# Mutating a nanobody against an FHA domain-containing protein

The target was an FHA domain-containing protein from an endosymbiont of Galathealinum brachiosum.

Target sequence: MIKVSGSSMARIIQSENGQLTRQYFLKENHVSIGRSTTNLIQLDDTVISSNHAEIFIERDHHGNDIYFLMDLNSKNGSFINKDKVSCKQLKHKDRIRFGHQTFTFIDDKEYLKQNNNEKISQ

Starting nanobody, numbered sequentially: QVQLVESGGGLVQAGGSLRLSCAASGSISSINYMGWYRQAPGKQRELVATIYSGGSTRYADSVKGRFTISRDNAKNTVYLQMNSLKPEDTAVYYCRHVNIGPGSSDDYWGQGTQVTVSS

Predicted structure:
Amino acid sequence: MIKVSGSSMARIIQSENGQLTRQYFLKENHVSIGRSTTNLIQLDDTVISSNHAEIFIERDHHGNDIYFLMDLNSKNGSFINKDKVSCKQLKHKDRIRFGHQTFTFIDDKEYLKQNNNEKISQ
Amino acid sequence: QVQLVESGGGLVQAGGSLRLSCAASGSISSINYMGWYRQAPGKQRELVATIYSGGSTRYADSVKGRFTISRDNAKNTVYLQMNSLKPEDTAVYYCRHVNIGPGSSDDYWGQGTQVTVSS
């Protein structure tokens, strides 16, 4: 019997000139981000704190995975769409910044939906 | 609203131990984070340890193996057991509480408690 996964997955990505340069899948319930080697996402940038931020997964009332970004009181802050945040839910295509590093949050469920819509509209 | 009451700070000799407590009261969500941060004179406030309502923990590298964070969910209280204290652990220690809700969060900080580690 073939199992069909209904679980959505999410990732944060970096692109340069339209080309994907880095990608981190958010598979753990708690994904640590920072300069220290003990982070799941280690970022080698001097303006990023050793323990800078964490992305974690919760469930909404309908059982869907929802993602939060929590700043761990970093020296230079964590930002979503230019706004400094303490803890905030991530939405598909949100721009995340830590120091000089910028990522886009991709909800794979919404990514597939939007790709289909773009294909139809063309 | 959440109120935080910190206790347990004080003066201790290097190599000694202290236990900090932070009791949260008010509108506590079932999904929450609690944690300890510290600020030494002339430095930025930094993470010490966090604990999720489900029990998972995270520690700063500088305290790993010496400090232990724990929580009593029935009392909505987080503890920081600090062992093998060093003069560089001298700081004001702040409790943090984050309520997590659908699409939102609320962040609360304590007033701080002084820890002084002498040689």

All structures and binding effects here were computed rather than measured.

## Design 1: Arg96 to Lys

Binder Arg96, in CDR3, hydrogen-bonded to target Ser86 and the backbone of target Asp71. Lysine there shifted predicted binding very unfavorably. No reliable pose emerged, so the starting sequence remained the parent. Lysine keeps the charge, but its shorter side chain and single amine probably could not span the partners reached by arginine's guanidinium.

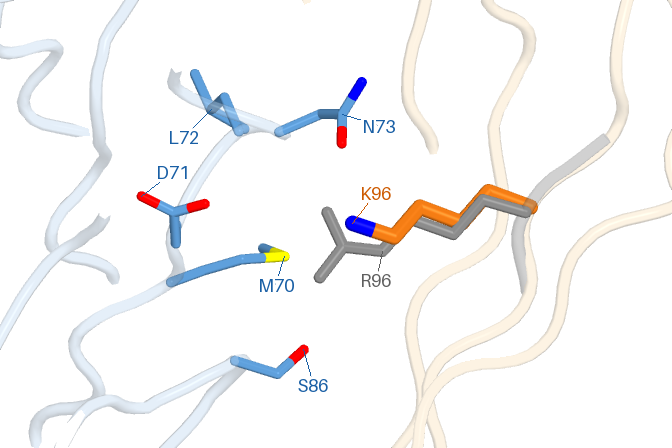
Arg96 to Lys, with the old side chain gray, the new one orange, and target residues including Asp71 and Ser86 blue. Dashes in these pictures mark polar contacts in a single prediction; the text counts only contacts that most of the models share.

## Design 2: Tyr33 to Asn and Met34 to Arg

In CDR1, Tyr33 rested against target Met70, while Met34 had no consistent target contact. With these mutations, predicted binding improved, and this became the parent sequence.

Asn33 only grazed target Phe56 and Met70, and Arg34 made no lasting contact. Binder Arg96 gained contacts with Met70 and the target Ser86 backbone, though binder Arg45 lost a hydrogen bond to target Asn73. Less bulk near Met70 may have helped, but neither mutation was tested alone.

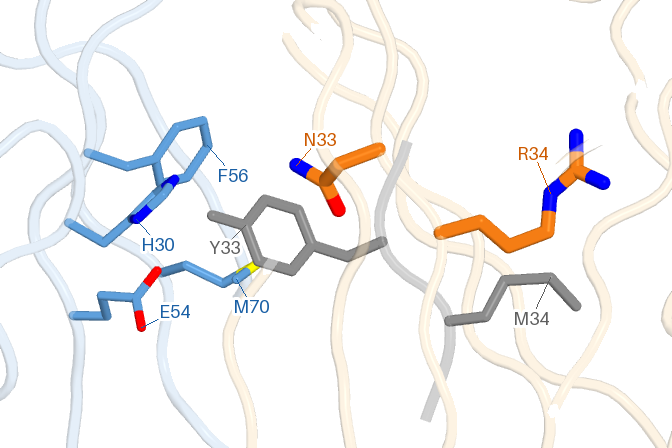
Tyr33 to Asn and Met34 to Arg, with target Phe56 and Met70.

## Design 3: Asn33 to Tyr and Tyr52 to Phe

Asn33 lay at the edge of target Phe56 and Met70. Tyr52, in CDR2, packed against those residues and target His30, and hydrogen-bonded to target Glu54. The pair undermined the modelled interaction and was dropped.

Tyr33 regained Met70, while Phe52 held only His30 and Phe56. Binder Arg45 also came away from target Asn73. The rings may have competed for room around Met70.

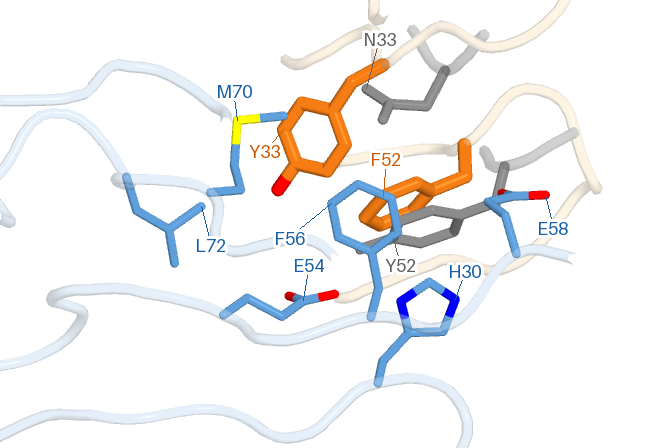
Asn33 to Tyr and Tyr52 to Phe, with target His30, Glu54, Phe56 and Met70.

## Design 4: Tyr52 to Ser

This mutation replaced the ring lying across target His30, Phe56 and Met70 with a small polar side chain. The binder was predicted to grip much more loosely than the parent sequence, which was kept.

Ser52 merely brushed target His30 and Glu58, and binder Ser56 lost its hydrogen bond to His30. Serine was probably too small to cover this largely nonpolar patch.

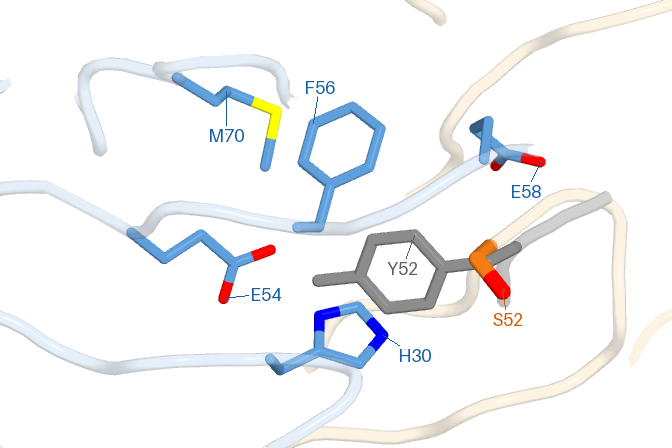
Tyr52 to Ser, with target His30, Phe56, Glu58 and Met70.

## Design 5: Tyr52 to Ser and Ser53 to Tyr

Here the tyrosine covering target His30, Phe56 and Met70 moved one position along, replacing a serine that skimmed target Glu58. Predicted binding shifted sharply for the worse, and both mutations were discarded.

Tyr53 hardly reached Glu58, and Ser52 again left the patch uncovered. A neighboring ring apparently could not substitute for one at 52.

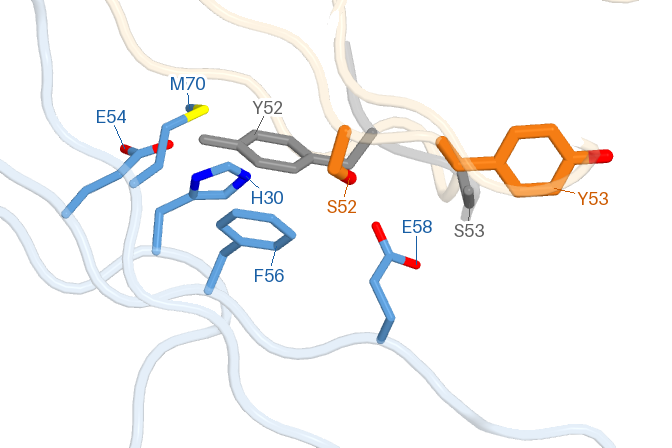
Tyr52 to Ser and Ser53 to Tyr, with target His30, Phe56 and Glu58.

## Design 6: Tyr52 to Phe

This removed only the hydroxyl through which Tyr52 bonded to target Glu54. Predicted binding improved greatly, giving a new parent sequence.

Phe52 packed against target His30, Glu54, Phe56 and Met70, and binder Asn33 settled onto Met70. Burying the hydroxyl may have cost more than its hydrogen bond repaid. Design 3 differed from this one only by Tyr33, so asparagine was the better partner for Phe52.

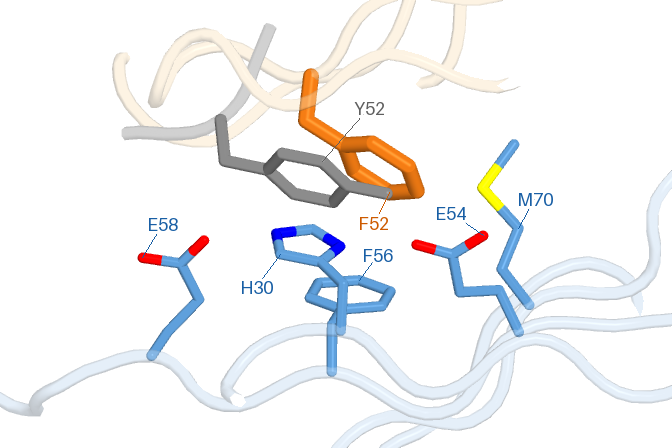
Tyr52 to Phe, with target His30, Glu54, Phe56 and Met70.

## Design 7: Arg58 to Tyr

Arg58, in CDR2, leaned on target Ser32 and formed a salt bridge with target Glu54. Tyrosine severely undermined the predicted interaction, so Arg58 stayed. The complex had no dependable pose. Losing the charge that paired with Glu54 was a likely cause, though the rigid ring may also have fitted poorly.

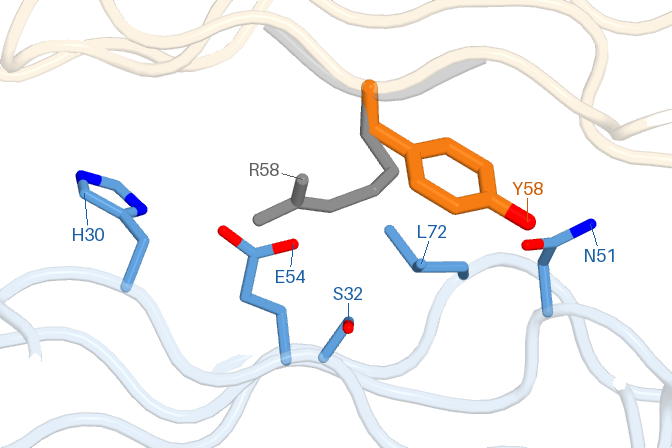
Arg58 to Tyr laid onto the parent's pose, with target Ser32 and Glu54.

## Design 8: Ile31 to Leu and Gly101 to Val

Ile31 in CDR1 packed against target Glu58, and Gly101 in CDR3 just reached target Phe68. The modelled grip became far looser, and neither mutation was kept.

The new residues made much the same contacts, but binder Ile100 and Ser105 lost interactions with target Cys87. Valine may have distorted a loop that relied on glycine's flexibility, although its effect could not be separated from leucine's.

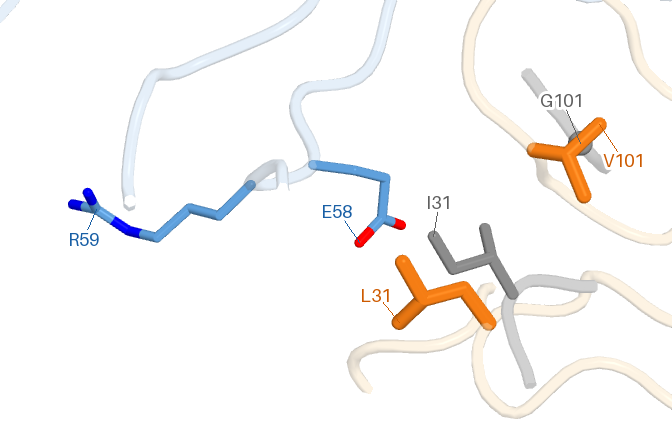
Ile31 to Leu and Gly101 to Val, with target Glu58 and Arg59.

## Design 9: Ser56 to Tyr

Binder Ser56, in CDR2, sat against target His30. Tyrosine shifted predicted binding favorably and joined the parent sequence.

Tyr56 also packed on His30, and binder Ile100 gained contact with target Met70. A side chain larger than serine may have covered the histidine better.

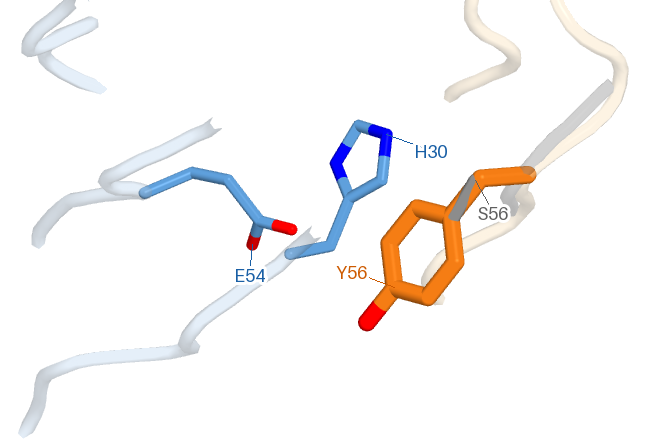
Ser56 to Tyr, with target His30 and Glu54.

## Design 10: Tyr56 to Asn

This swapped the ring resting on target His30 for an amide. Predicted binding stayed about the same, and the parent sequence kept Tyr56.

Asn56 still contacted His30, suggesting that an aromatic ring was not required. Binder Arg58 lost contacts with target Asn39, Ala53 and Leu72, at little apparent cost.

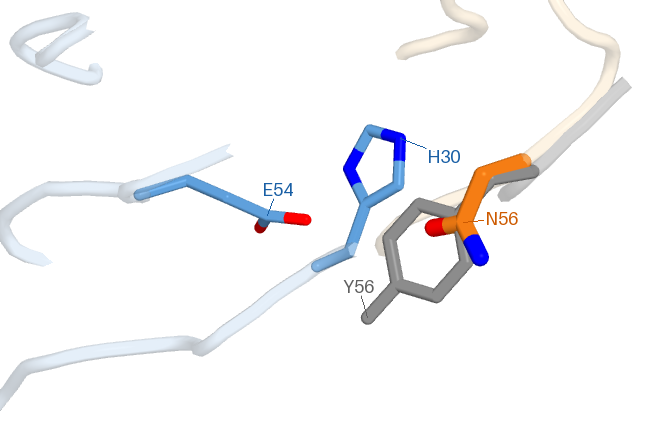
Tyr56 to Asn, with target His30 and Glu54.

## Design 11: Phe52 to Ile and Tyr56 to Trp

Both original residues touched target His30, and Phe52 also covered target Glu54, Phe56 and Met70. The mutations badly undermined the computed interaction and were not carried forward.

Ile52 retained only Phe56, while Trp56 lay against target Asn29, so neither packed on His30. Branched isoleucine probably covered less than a flat ring, but tryptophan's bulk may have contributed too.

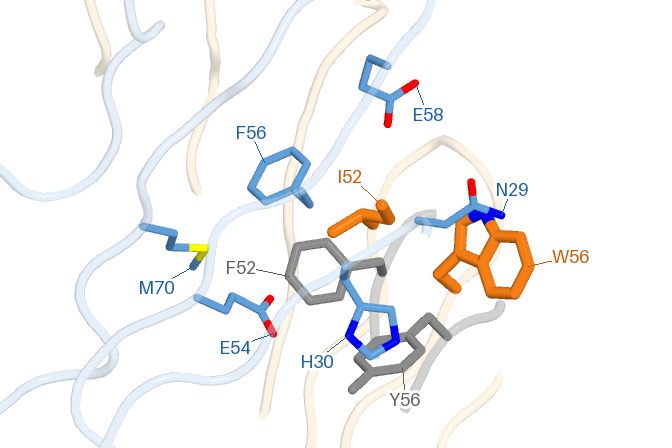
Phe52 to Ile and Tyr56 to Trp, with target Asn29, His30 and Phe56.

## Design 12: Phe52 to Met and Ile100 to Tyr

Phe52 and CDR3's Ile100 shared target Phe56 and Met70, with Ile100 extending to target Phe68 and Cys87. This design was expected to grip far more loosely, leaving the parent sequence unchanged.

Met52 kept only target His30 and Glu54. Tyr100 gained a hydrogen bond to target Glu58, but neither new residue packed on Met70, and binder Arg96 lost its bond to target Ser86. The lost nonpolar packing may have outweighed the new bond, with neither mutation isolated as the cause.

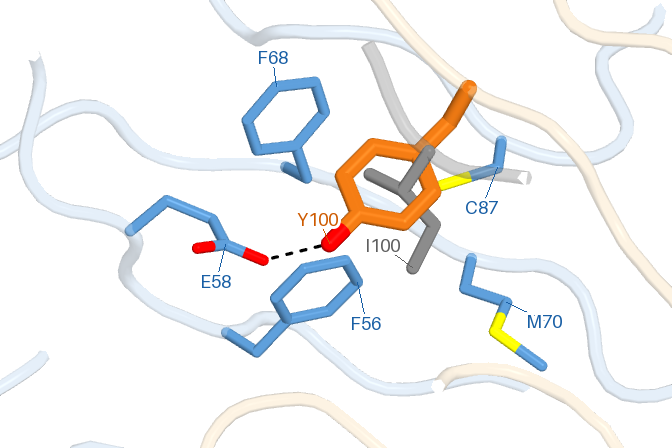
Ile100 to Tyr, with target Phe56, Glu58, Phe68, Met70 and Cys87.

## Design 13: Arg96 to Lys

This mutation returned in the current parent sequence, where Arg96 still bonded to target Ser86 and the Asp71 backbone. Predicted binding again shifted very unfavorably, and arginine was retained. No credible pose was found, suggesting that the gains elsewhere could not make up for the guanidinium.

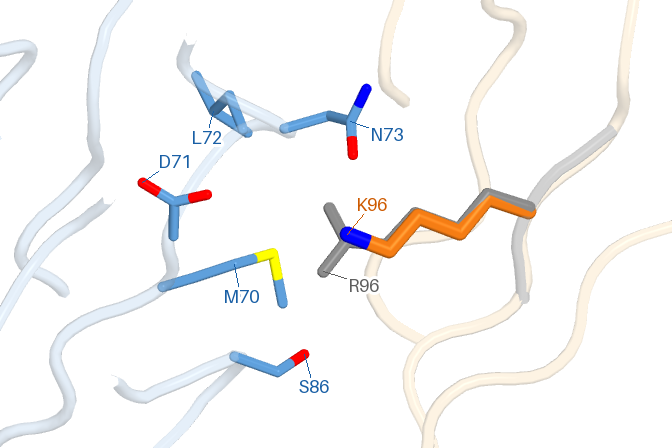
Arg96 to Lys laid onto the parent's pose, with target Asp71 and Ser86.

## Design 14: Ile31 to Phe and Ile100 to Phe

Ile31 touched target Glu58, and Ile100 lay among target Phe56, Phe68, Met70 and Cys87. With both replaced, predicted binding remained roughly level, so the parent sequence stood.

The rings preserved those contacts and Phe100 added Glu58, while binder Arg45 lost its backbone hydrogen bond to target Asn73. These positions seemed to have room for larger nonpolar groups, without a net benefit.

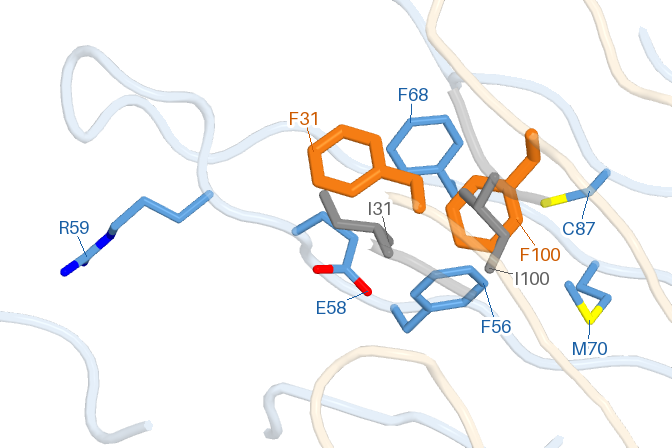
Ile31 to Phe and Ile100 to Phe, with target Phe56, Glu58, Phe68, Met70 and Cys87.

## Design 15: Asn33 to Asp

Asn33 packed against target Met70, and this mutation added a negative charge at nearly the same size. The modelled interaction was heavily undermined, and Asn33 stayed.

The binder adopted a different pose, with Asp33 forming a salt bridge to target Arg11 and a hydrogen bond to target Tyr111. A carboxylate was probably unwelcome beside nonpolar Met70 and acidic target Glu54.

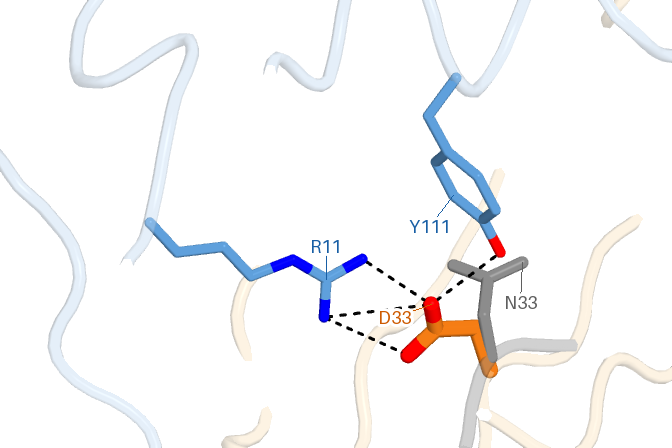
Asn33 to Asp with the old binder laid onto the new pose, showing target Arg11 and Tyr111.

## Design 16: Phe52 to Arg

Arginine replaced the ring packed against target His30, Glu54, Phe56 and Met70. The predicted grip was much looser, and the mutation was dropped.

Arg52 hydrogen-bonded to His30, touched Phe56 and formed a salt bridge with target Glu58, but neither it nor binder Ile100 packed on Met70. The polar contacts apparently could not replace the ring's packing.

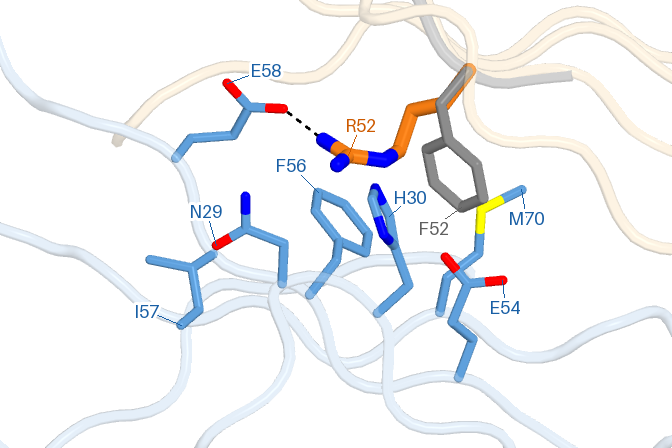
Phe52 to Arg, with target His30, Phe56, Glu58 and Met70.

## The resulting nanobody

Design 9 was the best overall, carrying Tyr33 to Asn, Met34 to Arg, Tyr52 to Phe and Ser56 to Tyr. Its predicted binding was far better than the start's, with a confidently modelled interface.

Final sequence: QVQLVESGGGLVQAGGSLRLSCAASGSISSINNRGWYRQAPGKQRELVATIFSGGYTRYADSVKGRFTISRDNAKNTVYLQMNSLKPEDTAVYYCRHVNIGPGSSDDYWGQGTQVTVSS

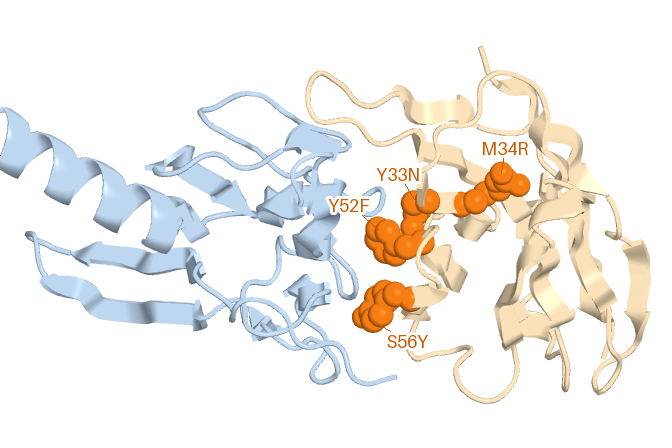
The whole final complex, with the target pale blue, the binder pale orange and the side chains that differ from the start as orange spheres.

## What this target wants from a binder

The predictions favored nonpolar cover over target Phe56 and Met70, supplied by binder Phe52 and Ile100. Phenylalanine at 52 beat tyrosine, serine and arginine, and paired mutations containing isoleucine or methionine there fared poorly. Phenylalanines at 31 and 100 were tolerated together.

They also favored arginines at binder positions 58 and 96, the first pairing with target Glu54 and the second bonding to target Ser86 and the Asp71 backbone. Tyrosine at 58 and lysine at 96 were mutations to avoid.

Beside Phe52, small, neutral asparagine was preferred at binder position 33 over tyrosine or aspartate. Tyrosine or asparagine at binder position 56 suited target His30. New polar bonds to target Glu58 never rescued a design that gave up packing on Met70.